An antibody Fv against a bacterial KTSC domain

A lysine on a loop just beyond a helix marked this site on the KTSC domain-containing protein of a Verrucomicrobiota bacterium. In the starting antibody Fv, it lay between two light-chain aspartates. All structures were computed, and every verdict on binding describes a predicted interface, with no experiment behind it.

Target sequence: MPRQKVTSSDIASIGYDEASGTLEIEFHATGLYRYFSVPRTVYDDLLATPSPGKFFRQNIKGKFAWEKVSSP

Starting Fv: VH: QVQLQQSGPELVRPGASVKISCKASGYTFTSYAMNWVKQRPGQGLEWIGWIAPLNGHTKYNEKFKGKATLTVDKSSSTAFMQLSSLTSEDSAVYFCATSDTHDLEYWGQGTTVTVSS VL: DIVMTQAAFSNPVTLGTSASISCRSSKSVEDDFGINDVYWYLQRPGQSPQLLIYRASNRASGVPDRFSGSGSGTDFALRISRVEAEDVGVYYCGQYYEYPFTFGTGTKLELK

This is the structural model for those sequences.
Amino acid sequence: MPRQKVTSSDIASIGYDEASGTLEIEFHATGLYRYFSVPRTVYDDLLATPSPGKFFRQNIKGKFAWEKVSSP
Amino acid sequence: QVQLQQSGPELVRPGASVKISCKASGYTFTSYAMNWVKQRPGQGLEWIGWIAPLNGHTKYNEKFKGKATLTVDKSSSTAFMQLSSLTSEDSAVYFCATSDTHDLEYWGQGTTVTVSS
Amino acid sequence: DIVMTQAAFSNPVTLGTSASISCRSSKSVEDDFGINDVYWYLQRPGQSPQLLIYRASNRASGVPDRFSGSGSGTDFALRISRVEAEDVGVYYCGQYYEYPFTFGTGTKLELK
């Protein structure tokens, strides 16, 4: 899955596959995670925010099924 | 308003299989994973696994691999769990649960499975 | 697997007084953002679990403010001020920090 680099102290890159609803977030500290059944609008808002780490904590953490893919 | 309606109670023989359903309404079914949880009499809650309805991706508690199989029918907004090779240890109440704002916020009413000879 | 430990019964309380229910995890459930992935549920007889507290200290929508959660790392508590008859049931803590998700065996709220 292609990912875009973002400017954030917490997040290195973000990718989304609309067909599967799968969001990938690469965290600087903890590595790559996948989040499942994520609406496209959540991805669009995550990309648009000036603070991706804050958006993640408020809108994604604890709301979607997830899997750790790899460590840093 | 989110509602999860589960199928009715099941009385089954050892060695058989059973498939229970969880029909979702009040939210976009493909937007959140459906979780399944087992509750035995006198015991707590055990997480079985989840299924992501959009693509059918699953994650299982290792304890339930080979016992439980999770599927969905997107057109009816219904999740299913099949339990195979039933024993008395499988007698329990089984819940489906999903989130709108938090993981496992909304729960079905439960389906009682009784394995008896 | 992370073991969540609860006592089977609360300390007995009188209606209108406070109750406290403890939960301990076998390892830290605090993530790198300082979020504790502990959830509290109430199950009344014959009912499904009802979410009370998410992420250790946040009340779920519609939950009265007499319910509060606290703790971090491995030690967590649910406090109920002014216990009412409708608060009777079994309280579960659960962790969603790592797979498999695990729950305590439940604490029954005991009234005098």
């Amino acid at each position: 899955m292609p990912r875009q680099k973002v400017t954030s102290s917490d997040i290195a890159s973000i990718g989304y596959d609309e067909a599967s609803g799968t969001l990938e977030i690469e965290f600087h500290a903890t590595g790559l995670y996948r989040y499942f059944s994520v609406p496209r609008t959540v991805y669009d808002d995550l990309l648009a925010t000036p603070s991706p780490g804050k958006f993640f904590r408020q809108n994604i953490k604890g709301k979607f099924a997830w899997e750790k893919v790899s460590s840093p | 308003q989110v509602q999860l309606q589960q199928s009715g109670p099941e009385l089954v023989r050892p060695g058989a299989s059973v498939k229970i359903s969880c029909k979702a309404s009040g939210y976009t079914f493909t937007s959140y994973a459906m979780n399944w949880v087992k509750q035995r009499p006198g015991q707590g809650l055990e997480w079985i696994g989840w299924i992501a309805p959009l693509n059918g991706h699953t994650k299982y508690n290792e304890k339930f691999k080979g016992k439980a199989t999770l599927t969905v029918d997107k057109s009816s907004s219904t999740a299913f769990m099949q339990l195979s090779s039933l024993t008395s240890e499988d007698s329990a109440v089984y819940f489906c649960a999903t989130s709108d704002t938090h993981d496992l916020e909304y729960w079905g009413q439960g389906t009682t499975v009784t394995v008896s000879s | 697997d992370i073991v969540m430990t609860q006592a089977a019964f609360s300390n007995p309380v009188t209606l209108g007084t406070s109750a406290s229910i403890s939960c301990r995890s076998s390892k830290s459930v605090e993530d790198d953002f300082g979020i504790n992935d502990v959830y509290w549920y109430l199950q009344r007889p014959g009912q499904s679990p009802q979410l009370l507290i998410y992420r250790a200290s946040n009340r779920a929508s519609g939950v009265p403010d007499r319910f509060s959660g606290s703790g971090s790392g491995t030690d967590f508590a649910l406090r109920i001020s002014r216990v009412e008859a409708e608060d009777v049931g079994v309280y579960y803590c659960g962790q969603y920090y790592e797979y498999p998700f695990t729950f305590g065996t439940g604490t029954k709220l005991e009234l005098k």

Numbering runs sequentially along each chain. The lysine, target Lys61, formed salt bridges with light-chain Asp31 and Asp37, while light-chain Phe33 lay in a partly aromatic patch nearby. Heavy-chain CDR-H2 covered target Ser20, Phe36 and Ala65, and CDR-H3 ran beside target Gly62 and Lys63. Each mutant was compared with the parent sequence, the best design up to that point.

The first mutant combined heavy-chain p.Ser31Asn in CDR-H1 and p.Thr101Gln in CDR-H3. Ser31 had grazed target Ser37, Pro39 and Phe64, and Thr101 had grazed target Gly62 and Lys63. The mutant ranked higher and became the parent sequence. Asn31 packed against target Pro39, Gln101 remained peripheral, and heavy-chain His57 gained a hydrogen bond to target Glu67. Longer polar side chains may have suited the rim, though their contributions could not be separated.

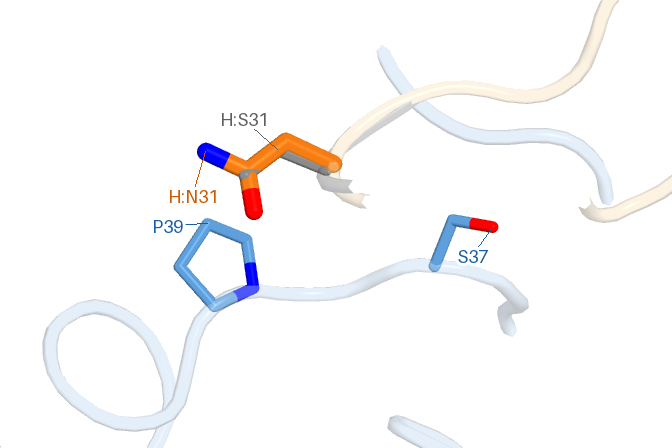
Heavy-chain p.Ser31Asn near target Ser37 and Pro39, with the old side chain gray, the new one orange and target residues blue. These views use one predicted model apiece and draw its polar contacts as dashes; only those that persist from model to model count as bonds in the text.

Heavy-chain p.Leu54Tyr replaced a CDR-H2 leucine that rested on target Ser20. The ranking hardly moved, and the parent sequence was retained. Tyrosine extended the packing to target Gly21 and Ser37, hydrogen-bonded to the backbone of target Glu18 and made a backbone hydrogen bond with target Ser37. A lost contact between heavy-chain Asp103 and target Lys63 may have offset these additions.

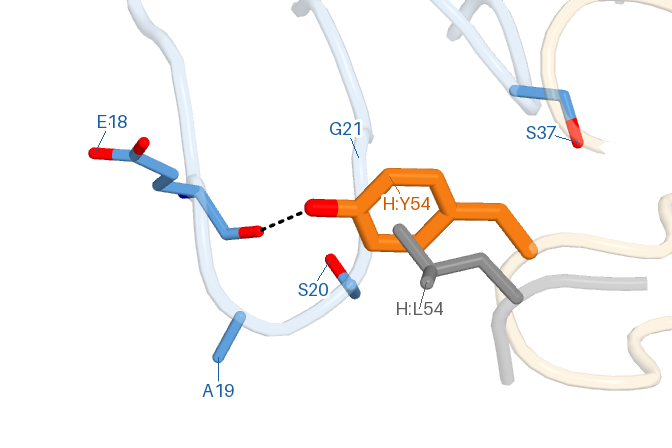
Heavy-chain p.Leu54Tyr beside target Glu18 to Gly21 and Ser37.

Heavy-chain p.His57Tyr was paired with light-chain p.Tyr99Lys in CDR-L3. His57 had touched target Phe36 and Glu67, while Tyr99 had packed on target Trp66 and hydrogen-bonded to its backbone. This mutant was a poorer predicted binder. Tyr57 preserved the histidine's contacts, but Lys99 kept only the hydrogen bond. Lost aromatic packing was one plausible cause, although Tyr57 could also have contributed.

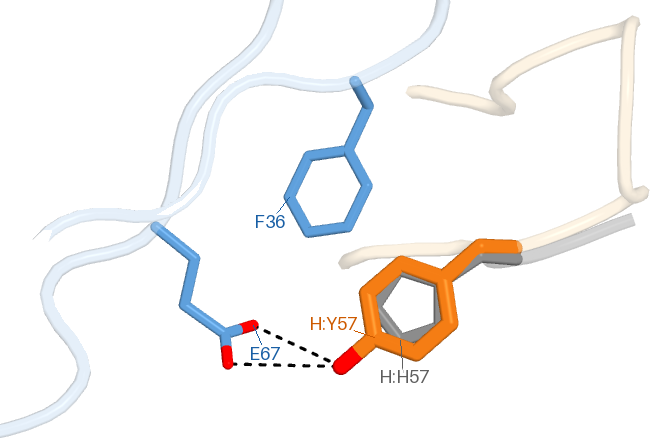
Heavy-chain p.His57Tyr with target Phe36 and Glu67.

Light-chain p.Phe33Tyr and p.Phe101Ile came next. Phe33, in CDR-L1, had nestled among target Asp10, Phe27, Phe56 and Arg57, whereas Phe101 had only brushed target Trp66. The pair was predicted to be severely damaging. No reliable bound arrangement emerged. An added hydroxyl might have crowded the aromatic patch, but either change could have been responsible.

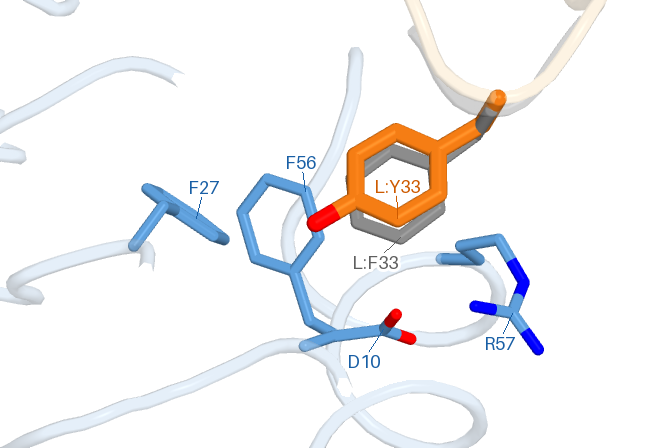
Light-chain p.Phe33Tyr with target Asp10, Phe27, Phe56 and Arg57.

Heavy-chain p.Leu54Phe revisited the leucine lying on target Ser20. It was predicted to be tolerated, without advantage, and was not kept. The ring also reached target Gly21 and Ser37, while heavy-chain Asp103 again lost contact with target Lys63. This surface apparently accepted an aromatic ring, with or without a hydroxyl.

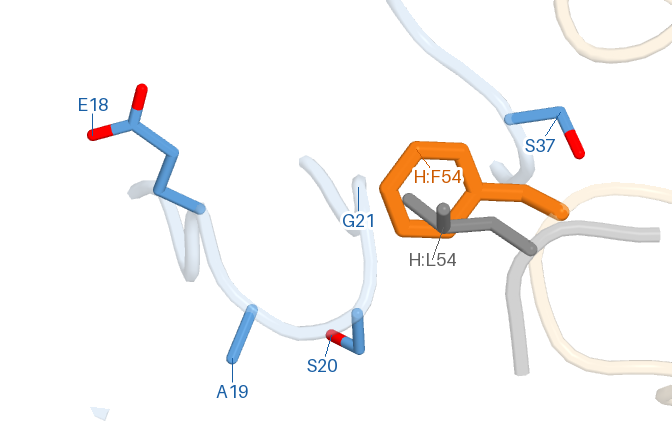
Heavy-chain p.Leu54Phe beside target Glu18 to Gly21 and Ser37.

The reversion heavy-chain p.Asn31Ser, which removed the asparagine packed on target Pro39, accompanied light-chain p.Tyr97His, at the fringe of target Trp66. The mutant ranked level with the parent sequence, which stayed in place. Both new residues made only glancing contact. Unless His97 compensated for a loss, the Pro39 packing probably counted for little.

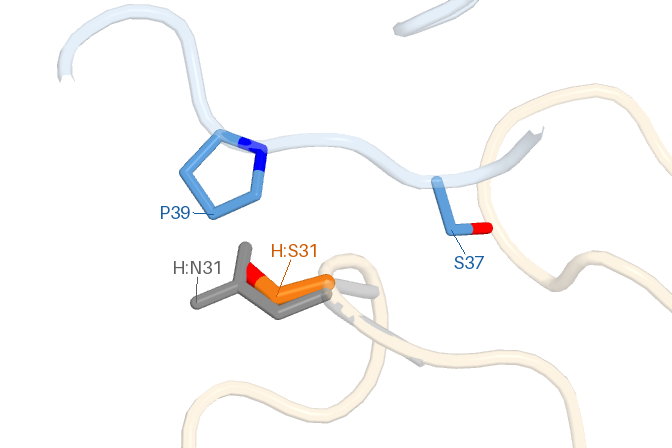
Heavy-chain p.Asn31Ser near target Ser37 and Pro39.

Heavy-chain p.Asn55Ala shortened a CDR-H2 residue lying against target Ser20. This change was expected to enhance affinity greatly and was carried forward. Alanine still packed on Ser20, and heavy-chain Leu54 gained a backbone hydrogen bond with target Ser37, although heavy-chain His57 lost its bond to target Glu67. A methyl group may have let the loop settle closer while avoiding the cost of stripping water from an amide.

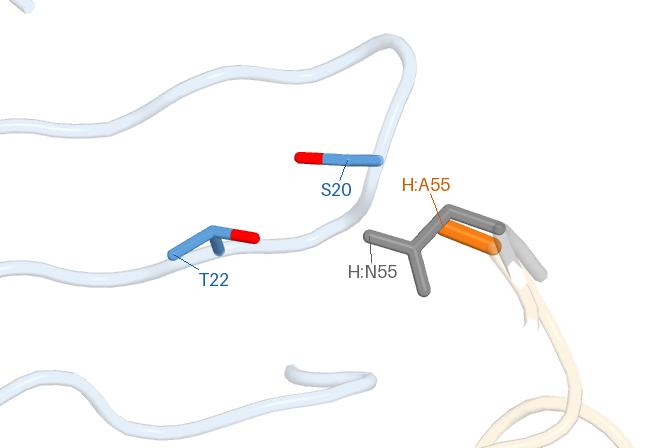
Heavy-chain p.Asn55Ala beside target Ser20 and Thr22.

Heavy-chain p.Asp100Leu altered a CDR-H3 residue with no consistent target contact. Predicted binding was essentially unchanged, and aspartate stayed. Leucine merely skimmed target Lys63, probably too lightly for its hydrophobicity to matter.

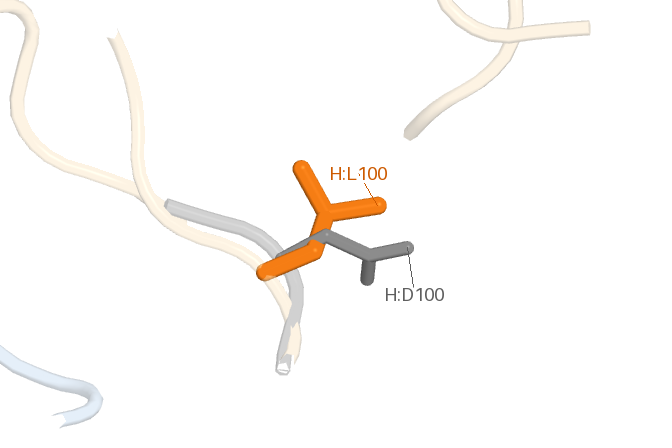
Heavy-chain p.Asp100Leu, with no target residue close enough to be drawn.

Heavy-chain p.Ala55Ser, at the contact with target Ser20, was combined with light-chain p.Tyr99Leu, at the ring that packed and hydrogen-bonded against target Trp66. The mutant was far inferior by the score. Its placement on the target was uncertain, so no new contacts could be assigned. Renewed polarity at heavy-chain position 55, loss of the light-chain ring, or both might have been to blame.

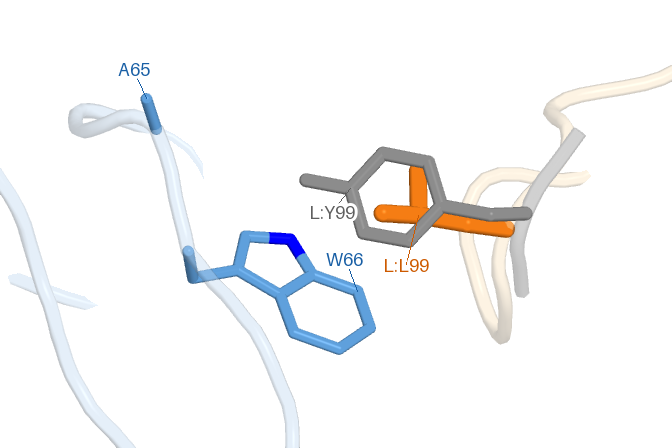
Light-chain p.Tyr99Leu with target Ala65 and Trp66.

Heavy-chain p.His102Tyr enlarged a CDR-H3 residue that just reached target Gly62. It ranked lower. Tyrosine touched Gly62 no more firmly, and the backbone hydrogen bond between heavy-chain Leu54 and target Ser37 disappeared. The larger ring may have shifted how the heavy chain sat.

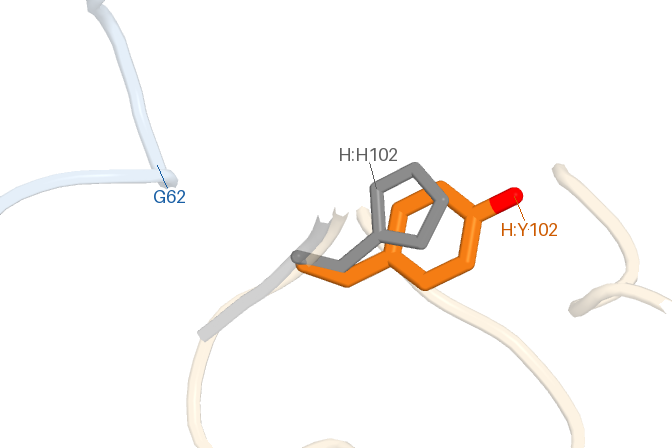
Heavy-chain p.His102Tyr near target Gly62.

Heavy-chain p.Pro53Thr was made with light-chain p.Asp32Gln. Pro53 had lain at the edge of target Ser37, and Asp32 had packed on target Thr30. The result was predicted to be neutral, and neither change was adopted. Gln32 added a hydrogen bond to target Thr30. Thr53 formed a backbone hydrogen bond with target Ser37, but heavy-chain Thr30 and Leu54 lost theirs, suggesting that gains and losses cancelled.

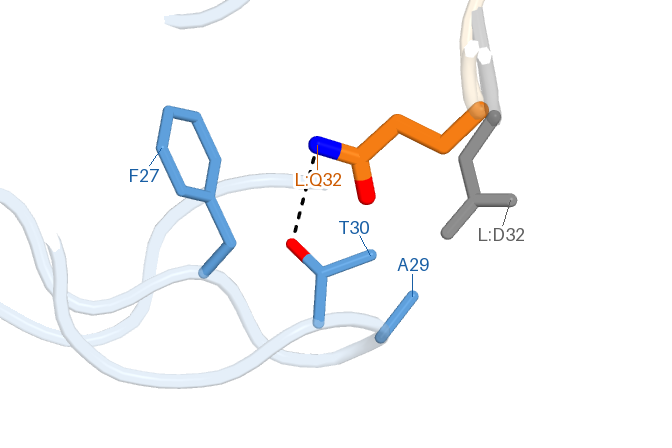
Light-chain p.Asp32Gln with target Phe27, Ala29 and Thr30.

Heavy-chain p.Trp50Met joined light-chain p.Phe33Tyr. Trp50 had covered target Phe36 and Ala65, and Phe33 had occupied the patch around target Phe27 and Phe56. Together they were expected to reduce affinity sharply. The complex could not be modelled with confidence. Both mutants carrying light-chain Tyr33 had now behaved this way, which cast suspicion on its hydroxyl, though replacing a broad indole with flexible methionine could also have been costly.

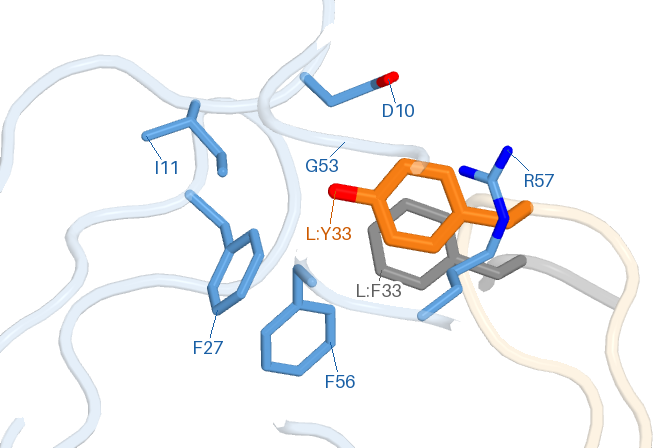
Light-chain p.Phe33Tyr amid target Asp10, Ile11, Phe27, Gly53, Phe56 and Arg57.

Heavy-chain p.His57Tyr returned alongside heavy-chain p.Gln101Asp. In this parent sequence, His57 packed on target Phe36 and Gln101 hydrogen-bonded to target Lys63. The mutant was a much poorer predicted binder. Tyr57 still met Phe36, but Asp101 scarcely reached Lys63, and heavy-chain Leu54 lost its bond to target Ser37. Aspartate may have been too short despite its complementary charge, although Tyr57, common to two lower-ranking mutants, remained a suspect.

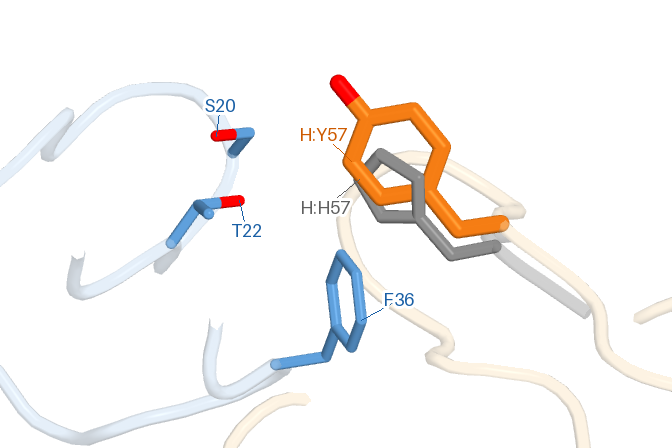
Heavy-chain p.His57Tyr with target Ser20, Thr22 and Phe36.

Heavy-chain p.His102Asn and light-chain p.Tyr97Ile replaced residues in marginal contact with target Gly62 and Trp66, respectively. The combination ranked lower. Both contacts remained marginal, while light-chain Arg55 lost its hydrogen bond to the backbone of target Arg57. The direct contacts explained little, and the original rings may have supported neighbouring loops.

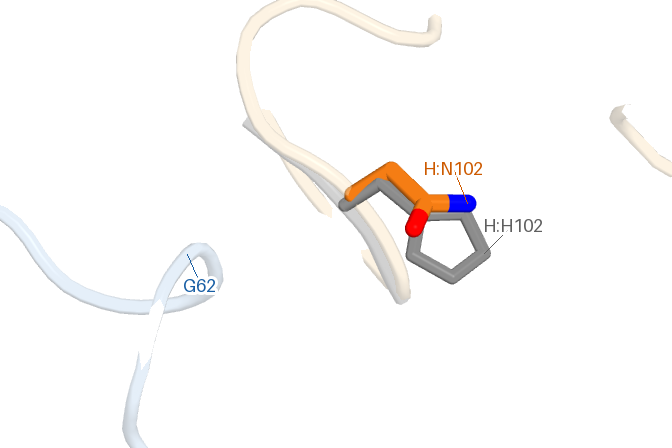
Heavy-chain p.His102Asn near target Gly62.

Light-chain p.Phe33Ile, made alone, replaced the ring lodged among target Asp10, Phe27, Phe56 and Arg57. It was predicted to be highly damaging. Isoleucine retained only the Arg57 contact, and heavy-chain Leu54 lost its bond to target Ser37. Hydrophobicity alone seemed insufficient, since a short, branched side chain lacked the reach and flat face to meet the target's phenylalanines.

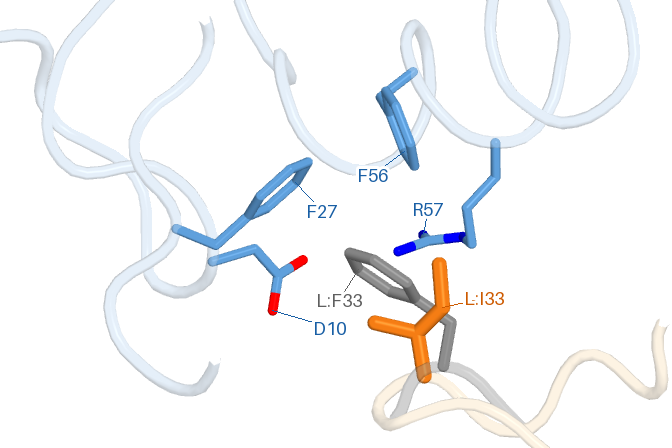
Light-chain p.Phe33Ile with target Asp10, Phe27, Phe56 and Arg57.

Heavy-chain p.Leu54Tyr was then combined with heavy-chain p.Asp103Pro in CDR-H3. Leu54 had contacted target Ser20 and Ser37, while Asp103 had packed on target Gly62 and shared a backbone hydrogen bond with it. The pair was predicted to be advantageous and entered the parent sequence. Tyr54 added packing on target Gly21 and Ser37 and a hydrogen bond to the backbone of target Glu18. Pro103 kept the Gly62 packing without the hydrogen bond, perhaps stiffening the loop. Tyr54 had been neutral earlier, so the gain could have come from proline, from tyrosine's new neighbour Ala55, or from the combination.

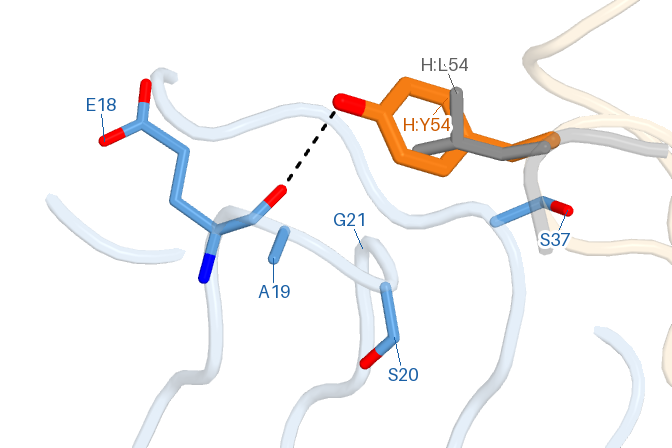
Heavy-chain p.Leu54Tyr beside target Glu18 to Gly21 and Ser37.

Heavy-chain p.Asp100Leu was repeated in this background, where the aspartate lightly touched target Lys63. The score did not distinguish it from the parent sequence, which was retained. Leucine made the same faint contact, consistent with a position largely outside the interface.

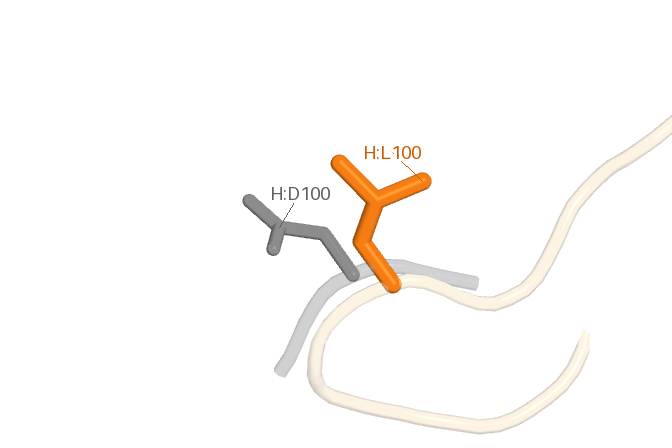
Heavy-chain p.Asp100Leu, shown without target residues because none lay close enough.

Light-chain p.Asp31Trp and p.Tyr99Gln replaced a salt-bridge partner of target Lys61 and the ring against target Trp66. The mutant was inferior by the score. Trp31 packed on target Phe27, Tyr33, Phe56 and Lys61 and hydrogen-bonded to target Tyr33, while Gln99 kept both kinds of contact with Trp66. The extra packing apparently failed to repay the loss of the salt bridge, the tyrosine ring, or both.

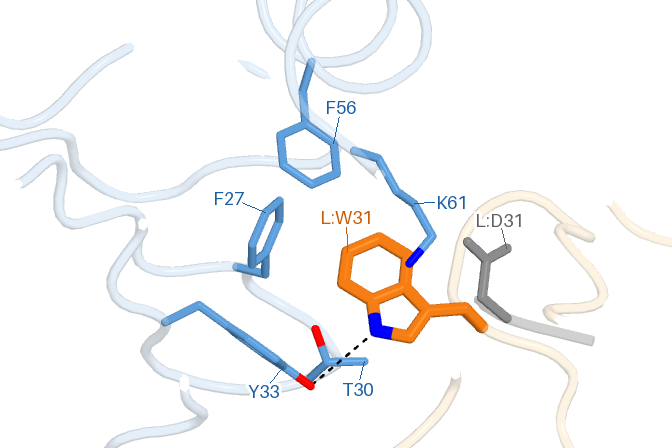
Light-chain p.Asp31Trp among target Phe27, Thr30, Tyr33, Phe56 and Lys61.

The best design overall carried heavy-chain p.Ser31Asn, p.Leu54Tyr, p.Asn55Ala, p.Thr101Gln and p.Asp103Pro, with the light chain unchanged. It ranked far higher than the starting Fv, and its interface was predicted with confidence.

Final Fv: VH: QVQLQQSGPELVRPGASVKISCKASGYTFTNYAMNWVKQRPGQGLEWIGWIAPYAGHTKYNEKFKGKATLTVDKSSSTAFMQLSSLTSEDSAVYFCATSDQHPLEYWGQGTTVTVSS VL: DIVMTQAAFSNPVTLGTSASISCRSSKSVEDDFGINDVYWYLQRPGQSPQLLIYRASNRASGVPDRFSGSGSGTDFALRISRVEAEDVGVYYCGQYYEYPFTFGTGTKLELK

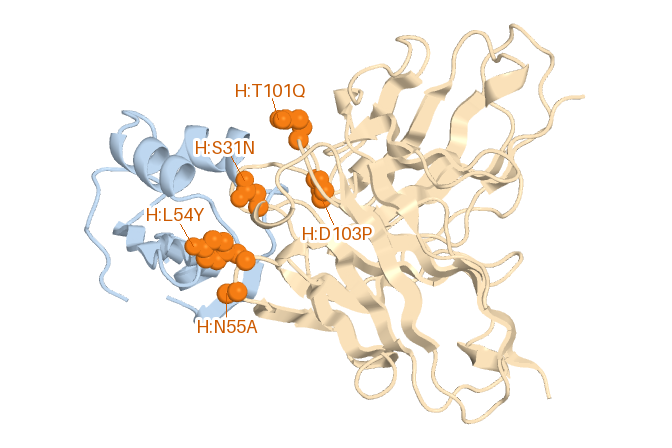
The final complex, with the target pale blue, the Fv pale orange and side chains differing from the start as orange spheres.

The predictions favored phenylalanine at light-chain position 33, against target Phe27 and Phe56, and a small nonpolar residue at heavy-chain position 55, against target Ser20. These preferences had the clearest support from single changes. With less certainty, they favored light-chain Asp31 and Asp37 around target Lys61, light-chain Tyr99 on target Trp66, and heavy-chain Trp50 and His57 over target Phe36. Heavy-chain Gln101 offered the reach to bond with target Lys63, and heavy-chain Tyr54 and Pro103 were favored together, beside target Ser20 and Gly62 respectively.

On these predictions, the changes to avoid were isoleucine and probably tyrosine at light-chain position 33, tyrosine at heavy-chain position 102, and possibly nonaromatic residues at light-chain position 99. Heavy-chain position 100 was indifferent to aspartate or leucine. Added contacts alone did not reliably raise the ranking, and the largest predicted gain came from making a side chain smaller.